The target was late endosomal/lysosomal adaptor and MAPK and MTOR activator 4 from Anaeramoeba flamelloides, possibly just one domain of it.

Target sequence: MTDWLNESVVKHQSGYLILDKESGKIERASGELEKNKEEIASILYKMTQEVNGFISSLSEDFKRIEVNVGKKTFLIATNSEKIIVIQKK

Starting nanobody, numbered sequentially along the chain: QVQLQESGGGLVQAGGSLRLSCAASGSTSSIYAMGWYRQAPGKQRELVAVIKGVVKAYADSVKGRFTISRDNAKNTVYLQMDSLRPEDTAVYYCNAFLGKGPGIQYWGQGTQVTVSS

Folding the sequences together gives this model.
């Protein structure tokens, strides 16, 4: 789990999702992301899978991913088992 | 063939901000992703940020301070650098990736960023 995820992001978040990395299924949803969680999770899972190999090939220390969908910004972190999605305010 | 032209570097005091630009020309439809690297004196070139569509990724060293963005109509990528520190002093290079992975890449000439204390 990345340390940057716990400090500044927690203070400015409006919702989160925890997805299973292998299946993309929602394990937990909170805040604004409880609304439309299935649609948002599907979109973010597909985007993460598309670029995951590319980002990892560039740097082992490259751990902060942002995705902009409409006016919303999502911060994405992964570990060996989970994808953690934080919606910024 | 892709040509990259960087601009926006300069001298700024710690805590200040700069915005770098990188205009791409040539066969730009073949570009998969674009990014920024930097190289400080005596150090290896390091990845700072990369953008591919709506996905952005950043090195831990610049987390929360730098923002990469792209204007597709202008084929231009930006690096907004806020809360600058003396350790951010480096030559910043724009690059373009023509495929997945580190395969064929094109590089700009570099632009100097100097952060004084």
């Amino acid at each position: 789990m990345t340390d940057w995820l716990n400090e500044s992001v927690v203070k400015h978040q409006s919702g989160y999702l925890i997805l299973d990395k292998e299946s993309g299924k929602i394990e937990r949803a909170s805040g604004e992301l409880e609304k439309n969680k299935e649609e948002i999770a599907s979109i973010l899972y597909k985007m993460t899978q598309e670029v995951n190999g590319f980002i990892s090939s560039l740097s082992e220390d490259f751990k902060r991913i942002e995705v902009n969908v409409g006016k919303k910004t999502f911060l994405i972190a992964t570990n060996s088992e989970k994808i953690i999605v934080i919606q910024k305010k | 063939q892709v040509q990259l032209q960087e601009s926006g570097g300069g001298l700024v005091q710690a805590g200040g901000s700069l915005r770098l630009s990188c205009a791409a020309s040539g066969s730009t439809s073949s570009i998969y992703a674009m990014g920024w690297y930097r190289q400080a004196p005596g150090k290896q070139r390091e990845l700072v940020a990369v953008i591919k569509g709506v996905v952005k990724a950043y090195a831990d060293s610049v987390k929360g301070r730098f923002t990469i963005s792209r204007d597709n109509a202008k084929n231009t990528v930006y690096l907004q650098m806020d809360s600058l520190r003396p350790e951010d002093t480096a030559v910043y290079y724009c690059n373009a990736f023509l495929g997945k992975g580190p395969g064929i890449q094109y590089w700009g000439q570099g632009t100097q960023v100097t952060v004084s204390s």

Every structure and binding effect described here was computed, and none was measured.

With Phe97→Tyr applied in the nanobody's CDR3, predicted binding was maintained. Both rings rested against Phe54 and Leu58 on a target helix, and the added hydroxyl brought no new interaction. Nanobody Val54 and Ala59 lost contacts with target Val67 and Phe62, respectively. The starting design remained the parent sequence.

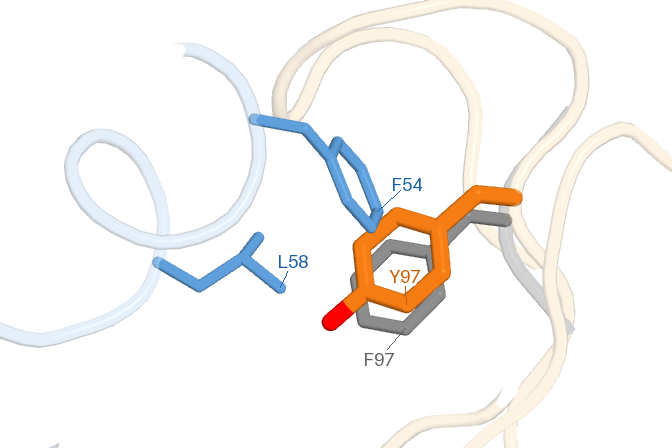
Phe97→Tyr beside target Phe54 and Leu58, with the old side chain in gray, the new one in orange and target residues in blue. These views use one predicted model apiece and draw its polar contacts as dashes; the text counts only contacts that most of the models share.

With Lys100→Arg, also in CDR3, binding was predicted to hold steady. The lysine had only grazed target Glu50 and Phe54, whereas arginine formed a hydrogen bond to the Glu50 backbone. Meanwhile, framework Lys63 lost touch with target Trp4. The new bond brought no net benefit, and the mutation was not kept.

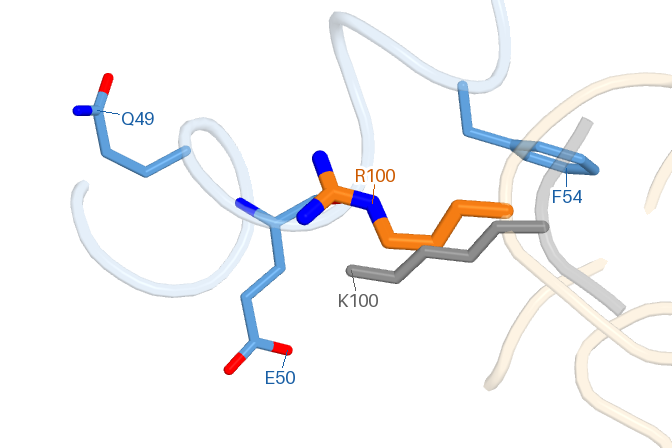
Lys100→Arg near target Gln49, Glu50 and Phe54.

The modeled complex suggested that Met34→Val, Lys52→Ile and Gly101→Ser together tightened binding. In CDR2, Lys52 had hardly reached target Glu50 and Val51, while isoleucine settled against target Phe54 and Ile55. A nonpolar side chain plausibly suited that greasy helix face better, though the mutations were not tested separately. Neither Val34 in CDR1 nor Ser101 in CDR3 held a steady target contact. Nanobody Val55 gained contacts with target Met47 and Ile65, while nanobody Tyr58 lost its hold on target Arg64 and Glu66. This variant became the parent sequence.

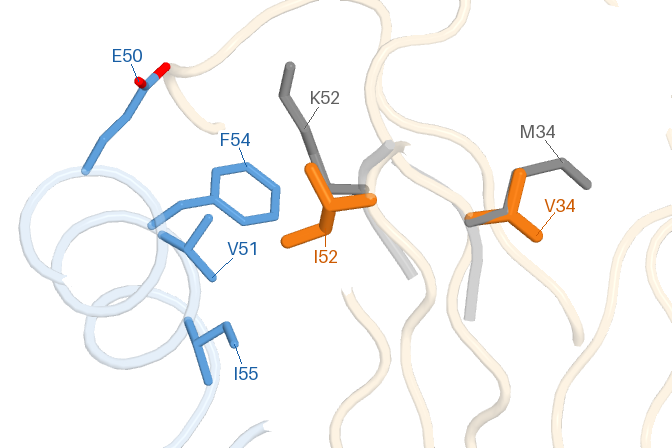
Lys52→Ile and Met34→Val, shown with target Glu50, Val51, Phe54 and Ile55.

With Lys56→Gly applied in CDR2, predicted binding was enhanced. Both residues made a backbone hydrogen bond with Glu66 on a target strand, an interaction that needs no side chain. Shedding the lysine may have let the loop settle differently: nanobody Tyr32 gained a hydrogen bond to target Glu50, Ile52 traded target Ile55 for Val51, and nanobody Val55 traded target Ile65 for Val67. The glycine was carried forward.

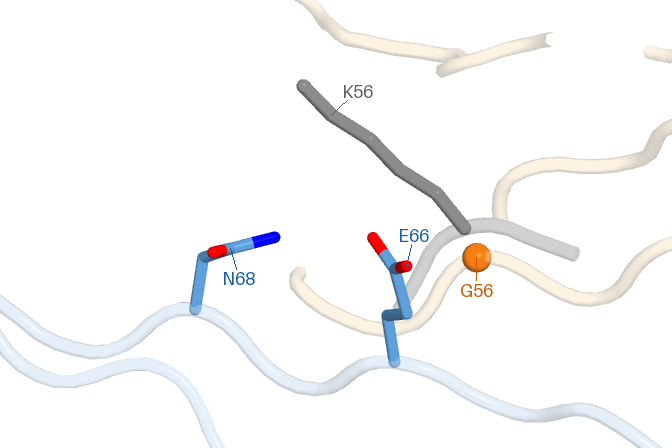
Lys56→Gly beside target Glu66 and Asn68.

With Gly56→Ala, Ala57→Phe and Ser101→Thr, predicted binding weakened sharply. Ala56 kept the backbone bond to target Glu66, and Thr101 stayed clear of the target. In CDR2, Ala57 had touched target Ile55 and Phe62, and phenylalanine reached Val51 and Ile65 as well. However, nanobody Tyr58 and Ala59 lost packing against target Arg64 and Phe62, and Lys100 lost a salt bridge to target Glu50. The bulky ring may have displaced its neighbors, but this variant could not single it out. The parent sequence stayed.

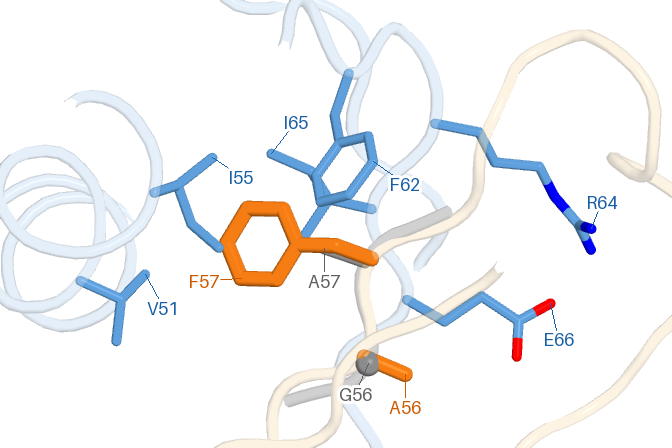
Ala57→Phe and Gly56→Ala, shown with target Val51, Ile55, Phe62, Arg64, Ile65 and Glu66.

Modeling suggested that Val54→Leu, Gly56→Pro and Pro102→Tyr greatly loosened binding. The variant could not be placed reliably on the target and was dropped. In the parent sequence, nanobody Val54 and Gly56 had made backbone hydrogen bonds with target Asn68 and Glu66, while Pro102 in CDR3 just brushed target Ser57. Proline lacks a backbone amide hydrogen and could have disrupted that pairing, although the other mutations may have contributed.

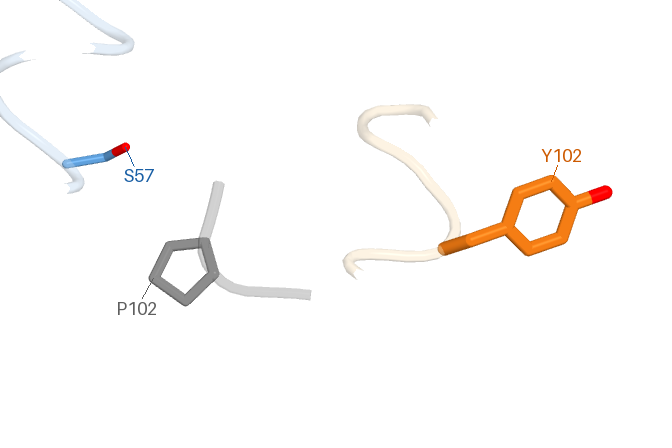
Pro102→Tyr near target Ser57, with the variant laid onto the parent sequence's pose.

With Val55→Ala applied in CDR2, binding was predicted to improve. Valine had touched target Met47, Val51 and Val67, where helix and strand meet, and alanine kept only Met47. The salt bridge from nanobody Lys100 to target Glu50 also disappeared. These losses do not explain the gain, though a smaller side chain may have let the loop sit more comfortably against the strand. This variant became the new parent sequence.

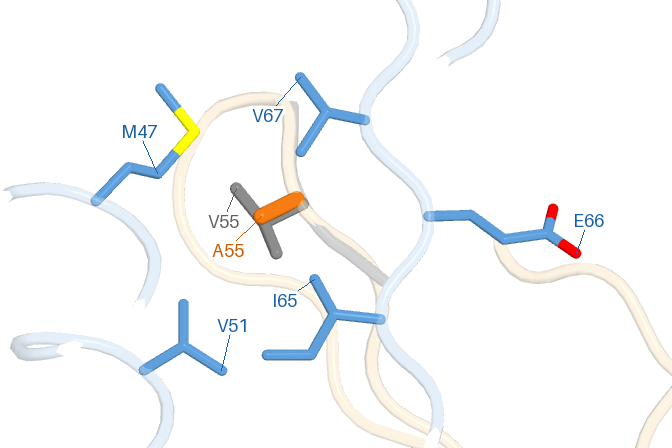
Val55→Ala, shown with target Met47, Val51, Ile65, Glu66 and Val67.

With Ile52→Trp, Gly99→Leu and Lys100→Tyr, predicted binding fell steeply. The nanobody adopted a different pose. Trp52 kept the isoleucine's partners, target Val51 and Phe54, and added Ile55, Lys63 and Ile65. In CDR3, positions 99 and 100 had only skimmed the helix around target Phe54, but Leu99 now met target Ile43, Met47 and Val67, and Tyr100 met Ile43 and Val69. The combined bulk may have been too much for the original arrangement, and the variant was discarded.

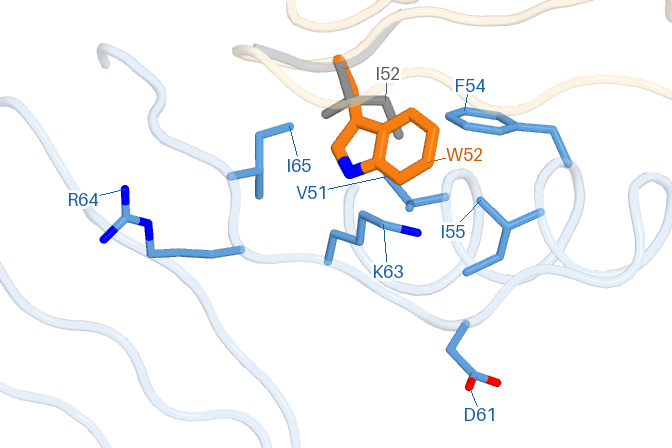
Ile52→Trp with target Val51, Phe54, Ile55, Asp61, Lys63, Arg64 and Ile65, the earlier nanobody laid onto the new pose.

The model indicated that Ala55→Arg loosened binding drastically relative to the parent sequence. Alanine had rested against target Met47, but with arginine no dependable binding arrangement emerged. A long, charged side chain was probably a poor match for this confined, nonpolar spot, so alanine stayed.

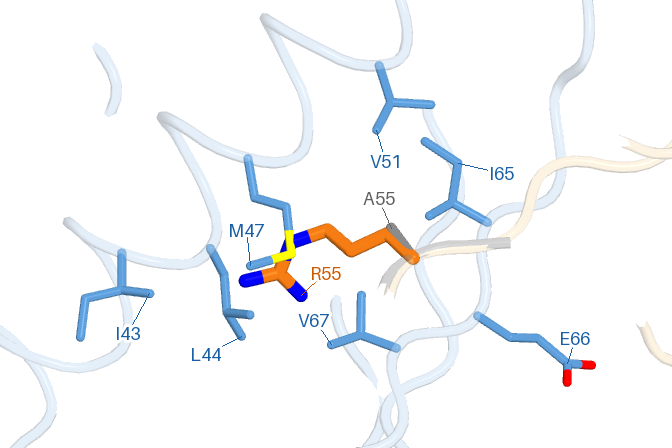
Ala55→Arg with target Ile43, Leu44, Met47, Val51, Ile65, Glu66 and Val67, the variant laid onto the parent sequence's pose.

With Ala55→Tyr applied, predicted binding was reduced. Tyrosine reached beyond target Met47 to Val51, Ile65 and Val67, and the Lys100 salt bridge to target Glu50 returned. Next door, nanobody Val54 shifted from target Met47 to Val67. As with valine at position 55, broader contact did not beat alanine, which suggested that a comfortable fit mattered more here. The tyrosine was not kept.

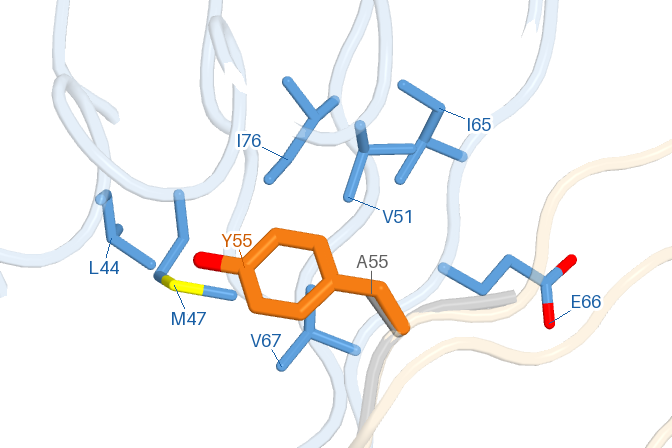
Ala55→Tyr, shown with target Leu44, Met47, Val51, Ile65, Glu66, Val67 and Ile76.

With Val50→Trp, Tyr58→Asp and Ala59→Glu in CDR2, binding was predicted to weaken severely. The variant's position on the target was left uncertain, and it was set aside. Nanobody Val50 and Ala59 had touched target Ile55 and Phe62, respectively, while Tyr58 lay against target Arg64 and Glu66 and bonded to the Arg64 backbone. Crowding by tryptophan, loss of the tyrosine ring, or new negative charge near target Glu66 and Phe62 could each have played a part.

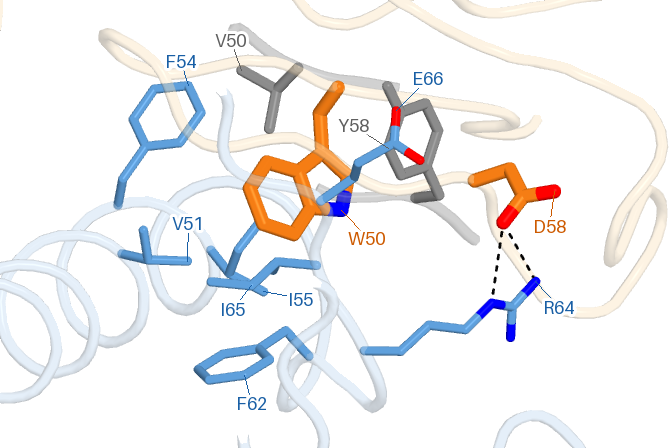
Val50→Trp and Tyr58→Asp, shown with target Val51, Phe54, Ile55, Phe62, Arg64, Ile65 and Glu66.

The modeled complex suggested that Gly56→Ala alone did not change binding. The backbone hydrogen bond to target Glu66 persisted, so there seemed to be room for a methyl group. In hindsight, this made Ala56 an unlikely cause of the earlier decline alongside Ala57→Phe and Ser101→Thr, although the parent sequence had changed since then. Glycine was retained.

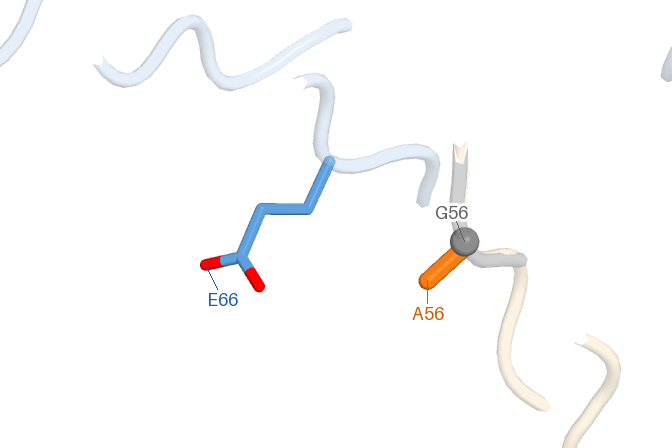
Gly56→Ala beside target Glu66.

With Ile52→Leu applied, predicted binding was about the same. Leucine covered target Val51 and Phe54 as isoleucine had, and also touched Glu50. This part of the helix appeared to accept either shape of medium-sized nonpolar side chain, and the parent sequence kept its isoleucine.

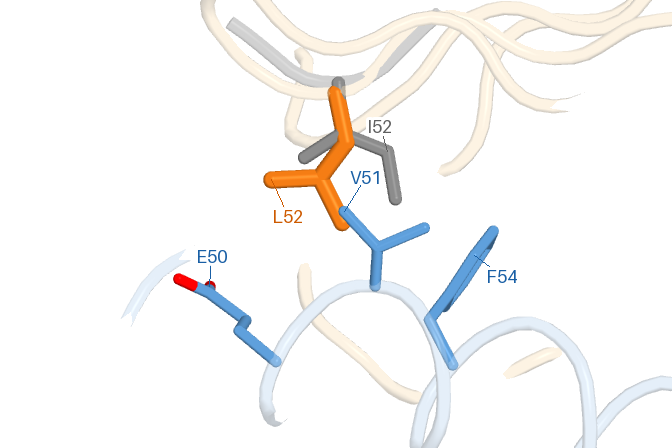
Ile52→Leu beside target Glu50, Val51 and Phe54.

With Lys100→Gln, computed binding held steady. Both side chains made only glancing contact with target Glu50, Phe54 and Ser57. Together with the earlier arginine result, this suggested a peripheral position where a positive charge contributed little. The mutation was not carried forward.

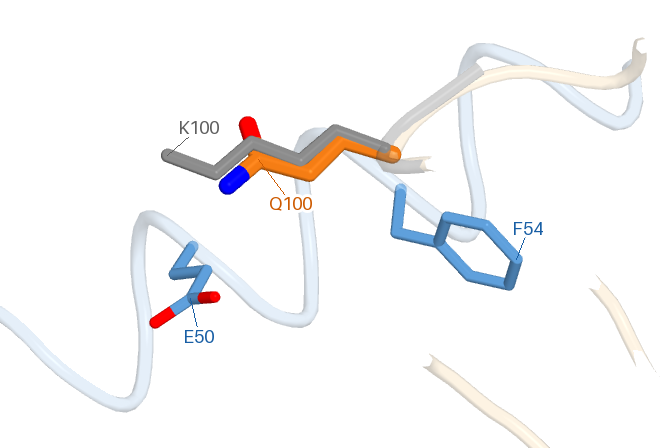
Lys100→Gln near target Glu50 and Phe54.

Modeling suggested that Ile52→Trp, Ala55→Pro and Ala57→Arg greatly loosened binding, leaving no trustworthy placement on the target. All the replaced CDR2 residues had faced nonpolar target side chains: Ile52 met Val51 and Phe54, Ala55 met Met47, and Ala57 met Ile55 and Phe62. Extra bulk, a constrained backbone and a buried charge were all plausible causes that could not be separated. The parent sequence was unchanged.

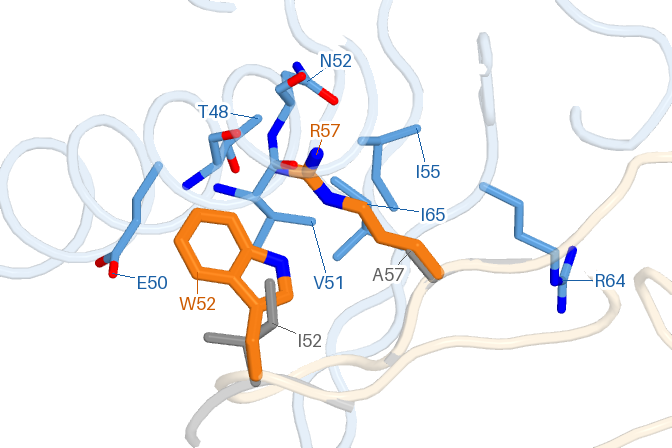
Ala57→Arg and Ile52→Trp with target Thr48, Glu50, Val51, Asn52, Ile55, Arg64 and Ile65, the variant laid onto the parent sequence's pose.

With Ala59→Phe applied in CDR2, predicted binding was reduced. The ring kept alanine's contact with target Phe62 and added Ile55 and Asp61, while nanobody Tyr58 gained a backbone bond to target Lys63. Farther along the loop, however, nanobody Val54 lost its backbone bond to target Asn68. Nanobody Leu47 and Ala57 also parted from target Phe62 and Ile55, respectively. The larger side chain may have levered CDR2 out of position, and it was not kept.

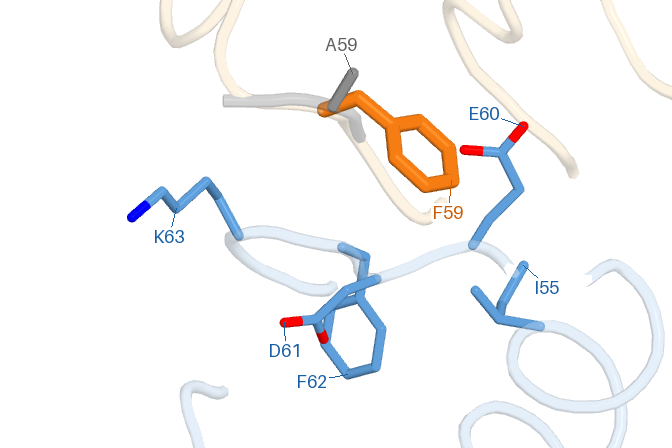
Ala59→Phe, shown with target Ile55, Glu60, Asp61, Phe62 and Lys63.

The best design overall was therefore the Val55→Ala variant, which also carried Met34→Val, Lys52→Ile, Lys56→Gly and Gly101→Ser. It was predicted to bind far better than the starting nanobody, with a confidently modeled interface.

Final sequence: QVQLQESGGGLVQAGGSLRLSCAASGSTSSIYAVGWYRQAPGKQRELVAVIIGVAGAYADSVKGRFTISRDNAKNTVYLQMDSLRPEDTAVYYCNAFLGKSPGIQYWGQGTQVTVSS

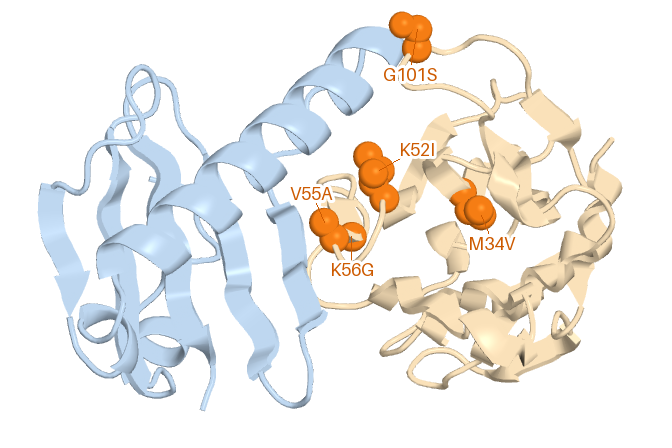
The whole final complex, with the target in pale blue, the nanobody in pale orange and side chains that differ from the start as orange spheres.

For this target, the predictions favored a CDR2 backbone lying along the exposed strand, with nanobody Val54, Gly56 and Tyr58 hydrogen bonded to target Asn68, Glu66 and Arg64, respectively. They also favored nonpolar cover for the adjoining helix and loop. Nanobody Tyr32, Ala33, Ile52 and Phe97 gathered around target Phe54, with Tyr32 also bonding to target Glu50. Nanobody Val50 and Ala57 met target Ile55, Leu47 and Ala59 met target Phe62, and Phe97 and Pro102 met target Leu58.

On the nanobody, the preferred side chains were mostly modest in size: alanine at 55 and 59, glycine or alanine at 56, and isoleucine or leucine at 52. Either phenylalanine or tyrosine served at 97, and position 100 accepted lysine, arginine or glutamine. The predictions argued most directly against bulk or a long charged side chain at 55, and against a large ring at 59. Tryptophan at 50 or 52, proline at 55 or 56, large residues at 57 and acids at 58 and 59 were also disfavored, though only in combination with other mutations. Overall, the models favored side chains small enough to leave the backbone pairing undisturbed over larger ones that touched more of the target.